# Substitutions in a minibinder against a Methylosinus cupredoxin domain-containing protein

The target is a cupredoxin domain-containing protein from Methylosinus.

Target sequence: MGVLLASFSRAGDERVIDIGDFAFAPSEIRVETGVRIVFVNHDDTPHNVVERKGAFRSKALDTGESFSIVFDKPGEIIYFCGLHPQMTGKVIVSARSDRRG

Starting binder sequence: VDEELLRAVRENLEFAVETNDFEEFQRVQSTFLEQVRGDPRLRREVAKIFAEYFEKLIKRRYFGIDAQ

Folding the sequences together gives this model.
Amino acid sequence: MGVLLASFSRAGDERVIDIGDFAFAPSEIRVETGVRIVFVNHDDTPHNVVERKGAFRSKALDTGESFSIVFDKPGEIIYFCGLHPQMTGKVIVSARSDRRG
Amino acid sequence: VDEELLRAVRENLEFAVETNDFEEFQRVQSTFLEQVRGDPRLRREVAKIFAEYFEKLIKRRYFGIDAQ
């Protein structure tokens, strides 16, 4: 319990990105491969989640609805709301560190 | 300005057509109609795109989805 834990998530964990006020919060996060990312819409209007190069696209999410995805490969994921393209965000995916323990 | 919005309309409707998802199509329509509520000219342009893609959705269901 006394270890310094970064604010990053590990494999098997879940990390939430809130959609509100026409923004993704946090707009940039760092996770390991295998972490489940859950987008939750709190705005009164629908939003979706679209990867910039087309790797994935969610359905439009009404208020309170969510979309989840797991990234299996390290890399940088840039995404936006296709219904409001100025809303952007980023996920930085790192390789697992479970071998170290 | 209008080009970016119209492009976004087409891209979201294309997804609904590709997935044969009538509910998604309606949700996209509602969202963009709200965005153009105060601009009658742009609303008419958006409505033309809705009609175009709705025809594609119907054609996919009845005439081409199984042939492709």

All structures and binding effects described here are computed, and none has been measured.

## Trial 1: F54→W

F54→W leaves predicted affinity essentially unchanged. The position lies in the binder's third helix, and neither ring makes lasting contact with the target, so the larger side chain has no surface to exploit. The starting design remains the current lead.

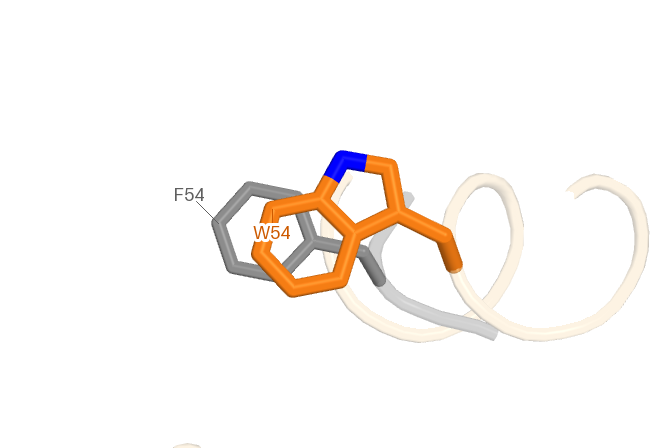
F54→W, with no target residue near enough to draw; close-ups show the old side chain in gray, the new one in orange and target residues in blue. Throughout, dashed lines are the polar contacts of just the one model drawn; the text goes by what most predictions agree on, which may be fewer bonds.

## Trial 2: F32→Y

F32→Y is predicted to impair binding. In the current lead, F32 on the second helix rests against target L83. The variant cannot be placed reliably on the target, so any explanation is an inference, but tyrosine's hydroxyl may be unwelcome in a nonpolar contact. F32 stays.

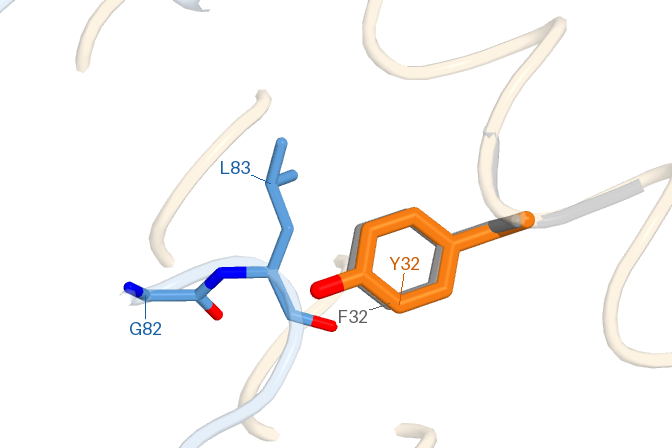
F32→Y near target G82 and L83, with the variant laid onto the earlier design's pose.

## Trial 3: E24→Q

With E24→Q, computed binding goes down. Binder E24, in the second helix, lies against target K59 and hydrogen-bonds to the backbone of target A60. Glutamine keeps the length but removes the charge, and its pose is uncertain. A negative charge beside the lysine probably matters, so the substitution is dropped.

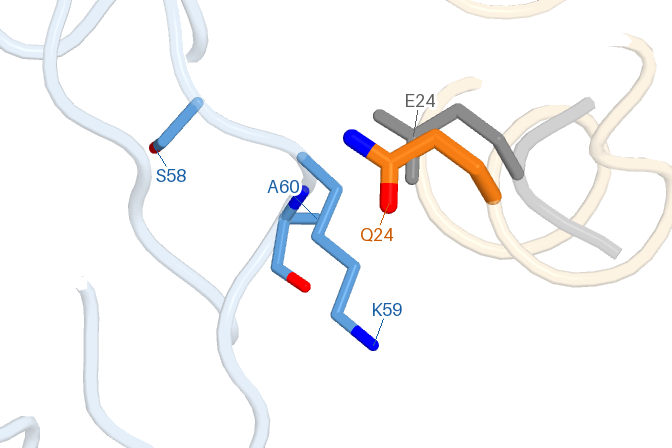
E24→Q beside target S58, K59 and A60.

## Trial 4: N12→D/E24→L

The N12→D/E24→L variant is expected to be a weaker binder. N12, on the first helix, hydrogen-bonds to target N48, R57 and the G82 backbone while nestling against G82 and L83. Aspartate lacks its amide hydrogen-bond donor, and leucine at 24 gives up both charge and side-chain hydrogen bonding. No dependable pose emerges, and either change could be responsible. Neither is kept.

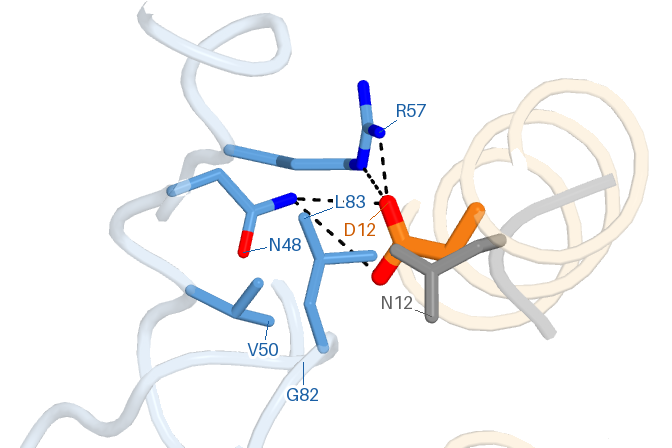
N12→D among target N48, V50, R57, G82 and L83.

## Trial 5: A8→E/R27→F

Predicted affinity decreases with A8→E/R27→F. A8, in the first helix, touches target P85. R27, in the second, lies across target P46, A60 and D62, hydrogen-bonds to the A60 backbone and forms salt bridges with D62 and E65. Phenylalanine can supply none of that polar chemistry, while glutamate brings charge to a small nonpolar contact. The pose is unresolved and the effects cannot be separated; both are discarded.

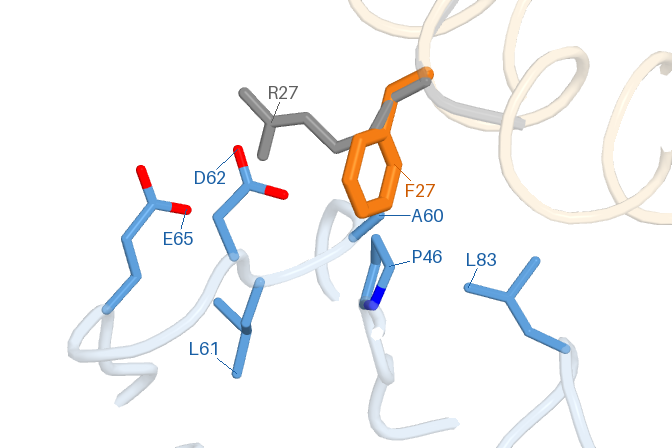
R27→F near target P46, A60, D62 and E65, with the variant laid onto the earlier design's pose.

## Trial 6: T19→Q

T19→Q is predicted to improve binding. Binder T19, at the end of the first helix, has no persistent target contact, whereas the longer glutamine just grazes target K59. So light a touch hardly explains the gain; glutamine's greater preference for helices may contribute. This variant becomes the current lead.

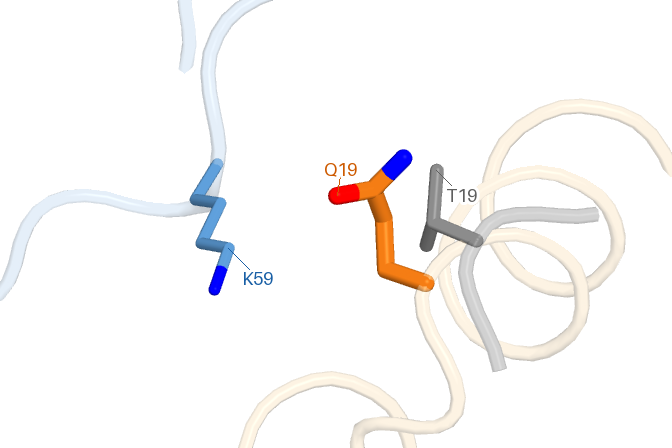
T19→Q beside target K59.

## Trial 7: R27→H

Computed binding goes down sharply with R27→H. In the current lead, the arginine still hydrogen-bonds to the target's A60 backbone and pairs with its D62 and E65. Histidine is shorter and mostly neutral, and the variant has no well-defined pose. Made alone, this substitution suggests that the acidic patch needs arginine's reach and charge. R27 is retained.

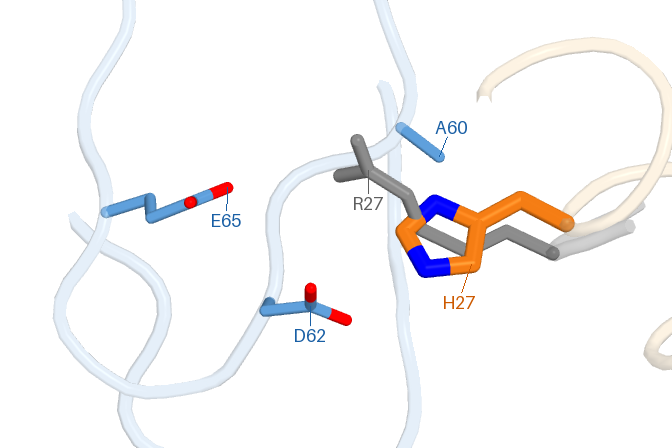
R27→H facing target A60, D62 and E65.

## Trial 8: A8→V/E34→L

A8→V/E34→L is expected to hurt binding badly. Binder A8 only brushes target G82 and P85, and E34 in the second helix makes no regular contact. The variant's placement is unreliable. Branched valine might crowd the target loop or weaken its own helix, but a cost from replacing E34 cannot be excluded. Both are rejected.

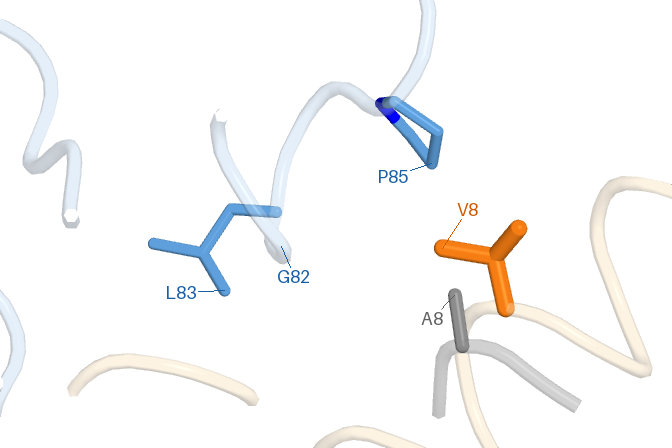
A8→V near target G82, L83 and P85.

## Trial 9: Q35→E

Q35→E makes for a weaker predicted binder. Q35, late in the second helix, hydrogen-bonds to the backbone of target L83. Glutamate has nearly the same shape but cannot donate a hydrogen bond, and a backbone carbonyl would be a poor partner for it. That is a plausible cause, though the variant's pose is uncertain. Q35 stays.

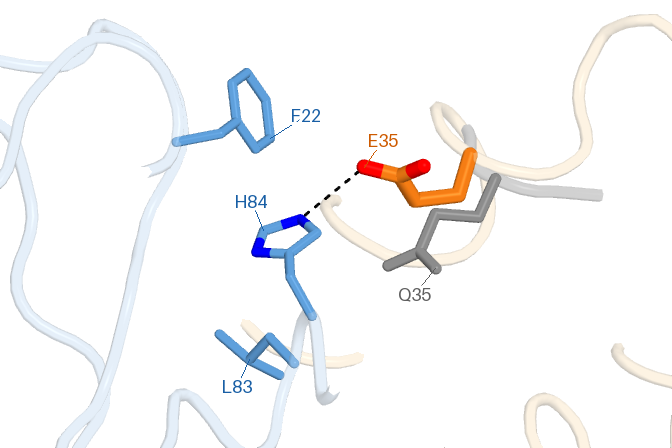
Q35→E near target F22, L83 and H84.

## Trial 10: F32→Q

Predicted affinity decreases steeply with F32→Q. The ring that rests on target L83 gives way to a flexible polar side chain, and no convincing complex results. Together with the tyrosine trial, this suggests that the position needs a fully nonpolar group, whether to cover L83 or to support the binder's fold. The current lead keeps F32.

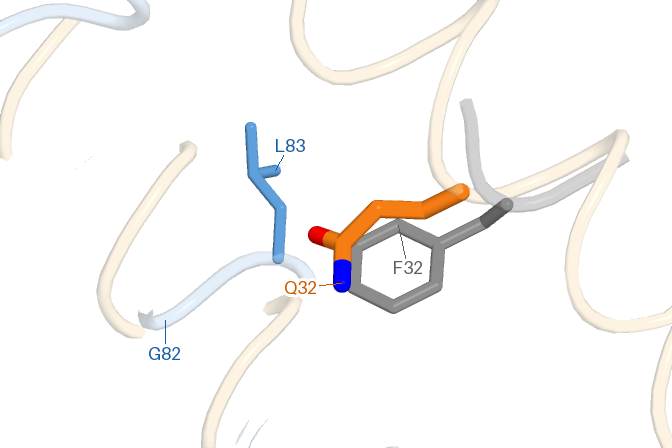
F32→Q beside target G82 and L83.

## Trial 11: E24→D

E24→D is predicted to improve binding greatly. Aspartate keeps the contact with target K59 and the hydrogen bond to the A60 backbone, though it no longer leans on A60. Nearby, binder R27 regains contact with target P46. These modest shifts do not fully explain so large a gain. Since glutamine fared worse, the likely preference is for a negative charge, held on a shorter, less flexible side chain. D24 enters the current lead.

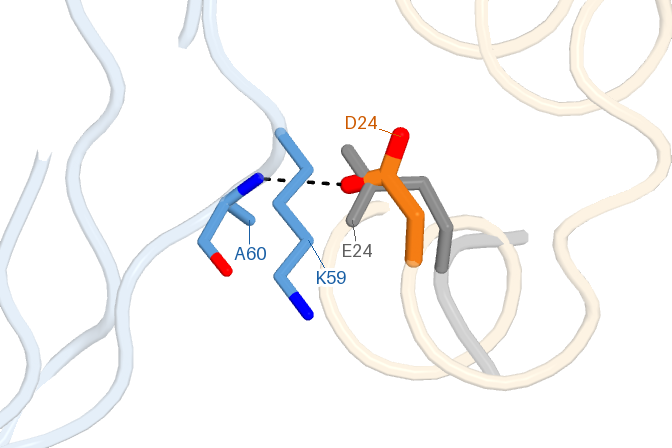
E24→D beside target K59 and A60.

## Trial 12: T31→V/R41→E

With T31→V/R41→E, computed binding goes up. Binder T31, in the second helix, touches target L83; valine keeps that contact and adds target P46. Exchanging a hydroxyl for a methyl suits these nonpolar neighbors. Position 41, in the third helix, stays clear of the target with either charge. Valine offers the more visible explanation, but neither change is tested alone. Both are carried forward.

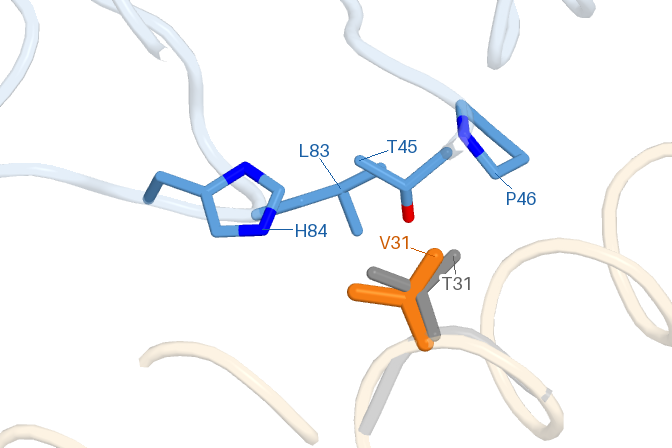
T31→V among target T45, P46, L83 and H84.

## Trial 13: D21→E

D21→E is expected to hurt binding. In the current lead, D21 in the loop between the first two helices only skims target K59. Glutamate lies against that lysine and forms a salt bridge with it; binder F15 also gains contact with K59, and R27 a salt bridge with target D62. The added contacts do not account for the loss. Perhaps aspartate better supports the loop, and an exposed ion pair repays little. D21 stays.

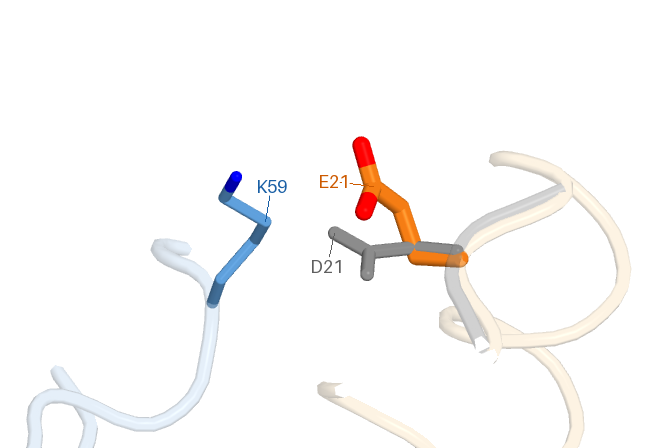
D21→E beside target K59.

## Trial 14: A67→V

Computed binding holds about level with A67→V. Neither residue engages the target from this spot at the far end of the third helix. Binder R27 picks up a salt bridge with target D62, but without evident benefit. The substitution is not adopted.

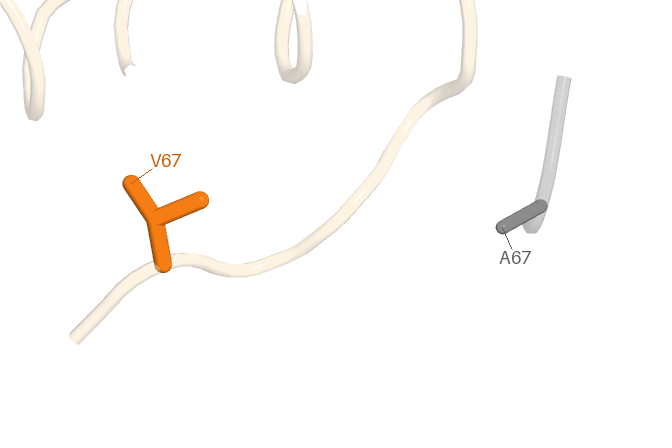
A67→V, with the old binder laid onto the new pose and no target residue near enough to draw.

## Trial 15: R37→K/K59→L

R37→K/K59→L is expected neither to help nor to hurt. Position 37 is in the loop after the second helix, and this K59 is the binder's own, in the third helix. Neither position has a lasting target contact before or after, which fits the flat result. The current lead is unchanged.

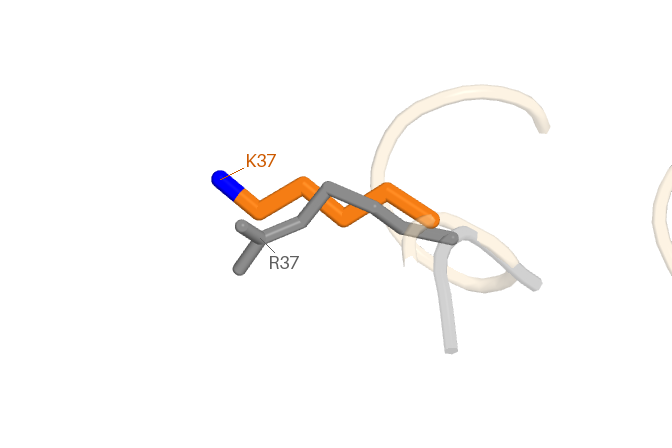
R37→K, with no target residue within drawing distance.

## Trial 16: Q26→R

Predicted affinity stays about the same with Q26→R. Although it adjoins R27 in the binder's second helix, position 26 does not engage the target as either residue. The added charge apparently finds no partner, and it is not kept.

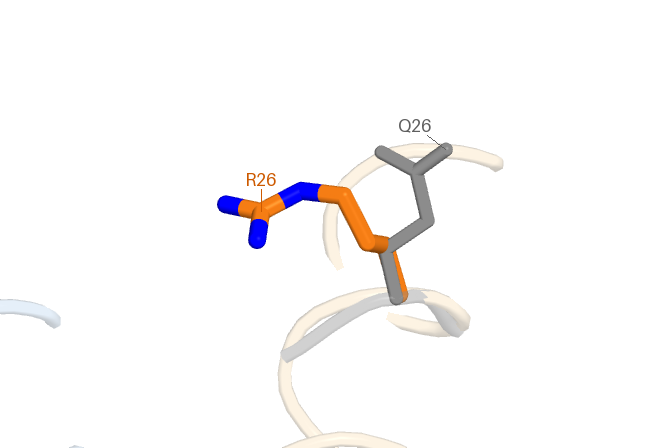
Q26→R, with no target residue close enough to show.

## Trial 17: A8→L/R27→A

A8→L/R27→A is predicted to impair binding. Leucine makes firmer contact with target P85 than alanine does. At 27, alanine keeps only the contact with target P46, losing those with A60 and D62, the A60 backbone hydrogen bond and the E65 salt bridge. Binder N12 also loses contact with target G82, and Q35 its hydrogen bond to target H84.

Removing arginine relieves a like-charge approach to target K59, but apparently gives up more. That fits the histidine trial, although leucine may share the blame. Neither change is kept.

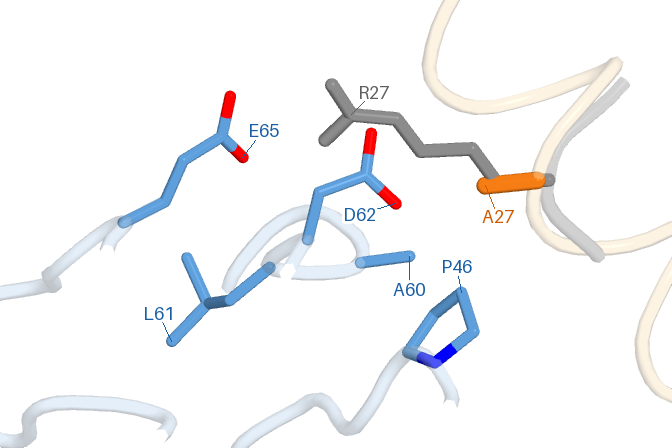
R27→A facing target P46, A60, L61, D62 and E65.

## Trial 18: N20→G/R37→K

N20→G/R37→K has little effect on computed binding. Both positions are in binder loops and make no sustained target contact in either form. Binder Q35 loses its hydrogen bond to target H84, which suggests that this bond contributes little. The current lead stands.

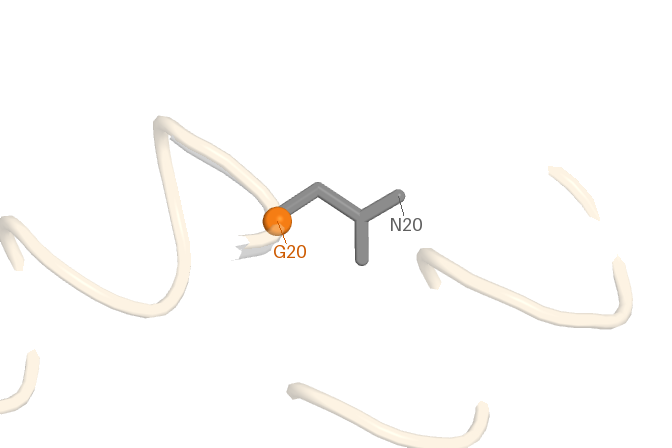
N20→G, with no target residue nearby to draw.

## The final design

The best design carries T19→Q/E24→D/T31→V/R41→E. It is expected to be a much stronger binder than the starting design, and its interface is modelled with confidence.

Final sequence: VDEELLRAVRENLEFAVEQNDFEDFQRVQSVFLEQVRGDPELRREVAKIFAEYFEKLIKRRYFGIDAQ

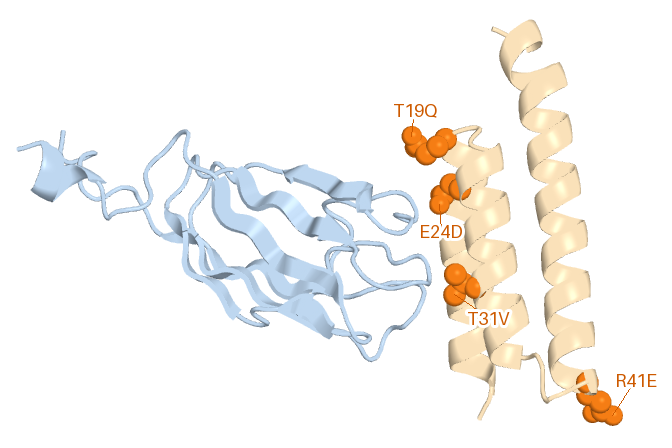
The final complex, with the target in pale blue, the binder in pale orange and side chains that differ from the start as orange spheres.

## What this target wants from a binder

The predictions favor a binder whose first two helices meet a site made mostly of loops. Around target L83 and P46, they favor nonpolar side chains: V28, F32 and V31, the last introduced together with E41. Tyrosine and glutamine at 32 both lower predicted affinity.

The polar contacts favor specific chemistry. Position 27 does best with arginine, which reaches the target's A60 backbone and the acidic D62 and E65. Position 24 prefers a short acid beside target K59, with aspartate ahead of glutamate and glutamine behind both. Position 35 favors an amide for the target's L83 backbone, and glutamine at 19 helps for less obvious reasons. N12 links target N48, R57 and G82, and F15 lies against R57, though neither is tested alone.

The predictions argue against removing the charge at 24 or 27, adding one at 35, or lengthening D21 for the sake of a salt bridge. Alanine is the cautious choice at 8, where every larger residue comes paired with another change in a weaker predicted binder. Substitutions away from the target mostly leave computed binding where it is.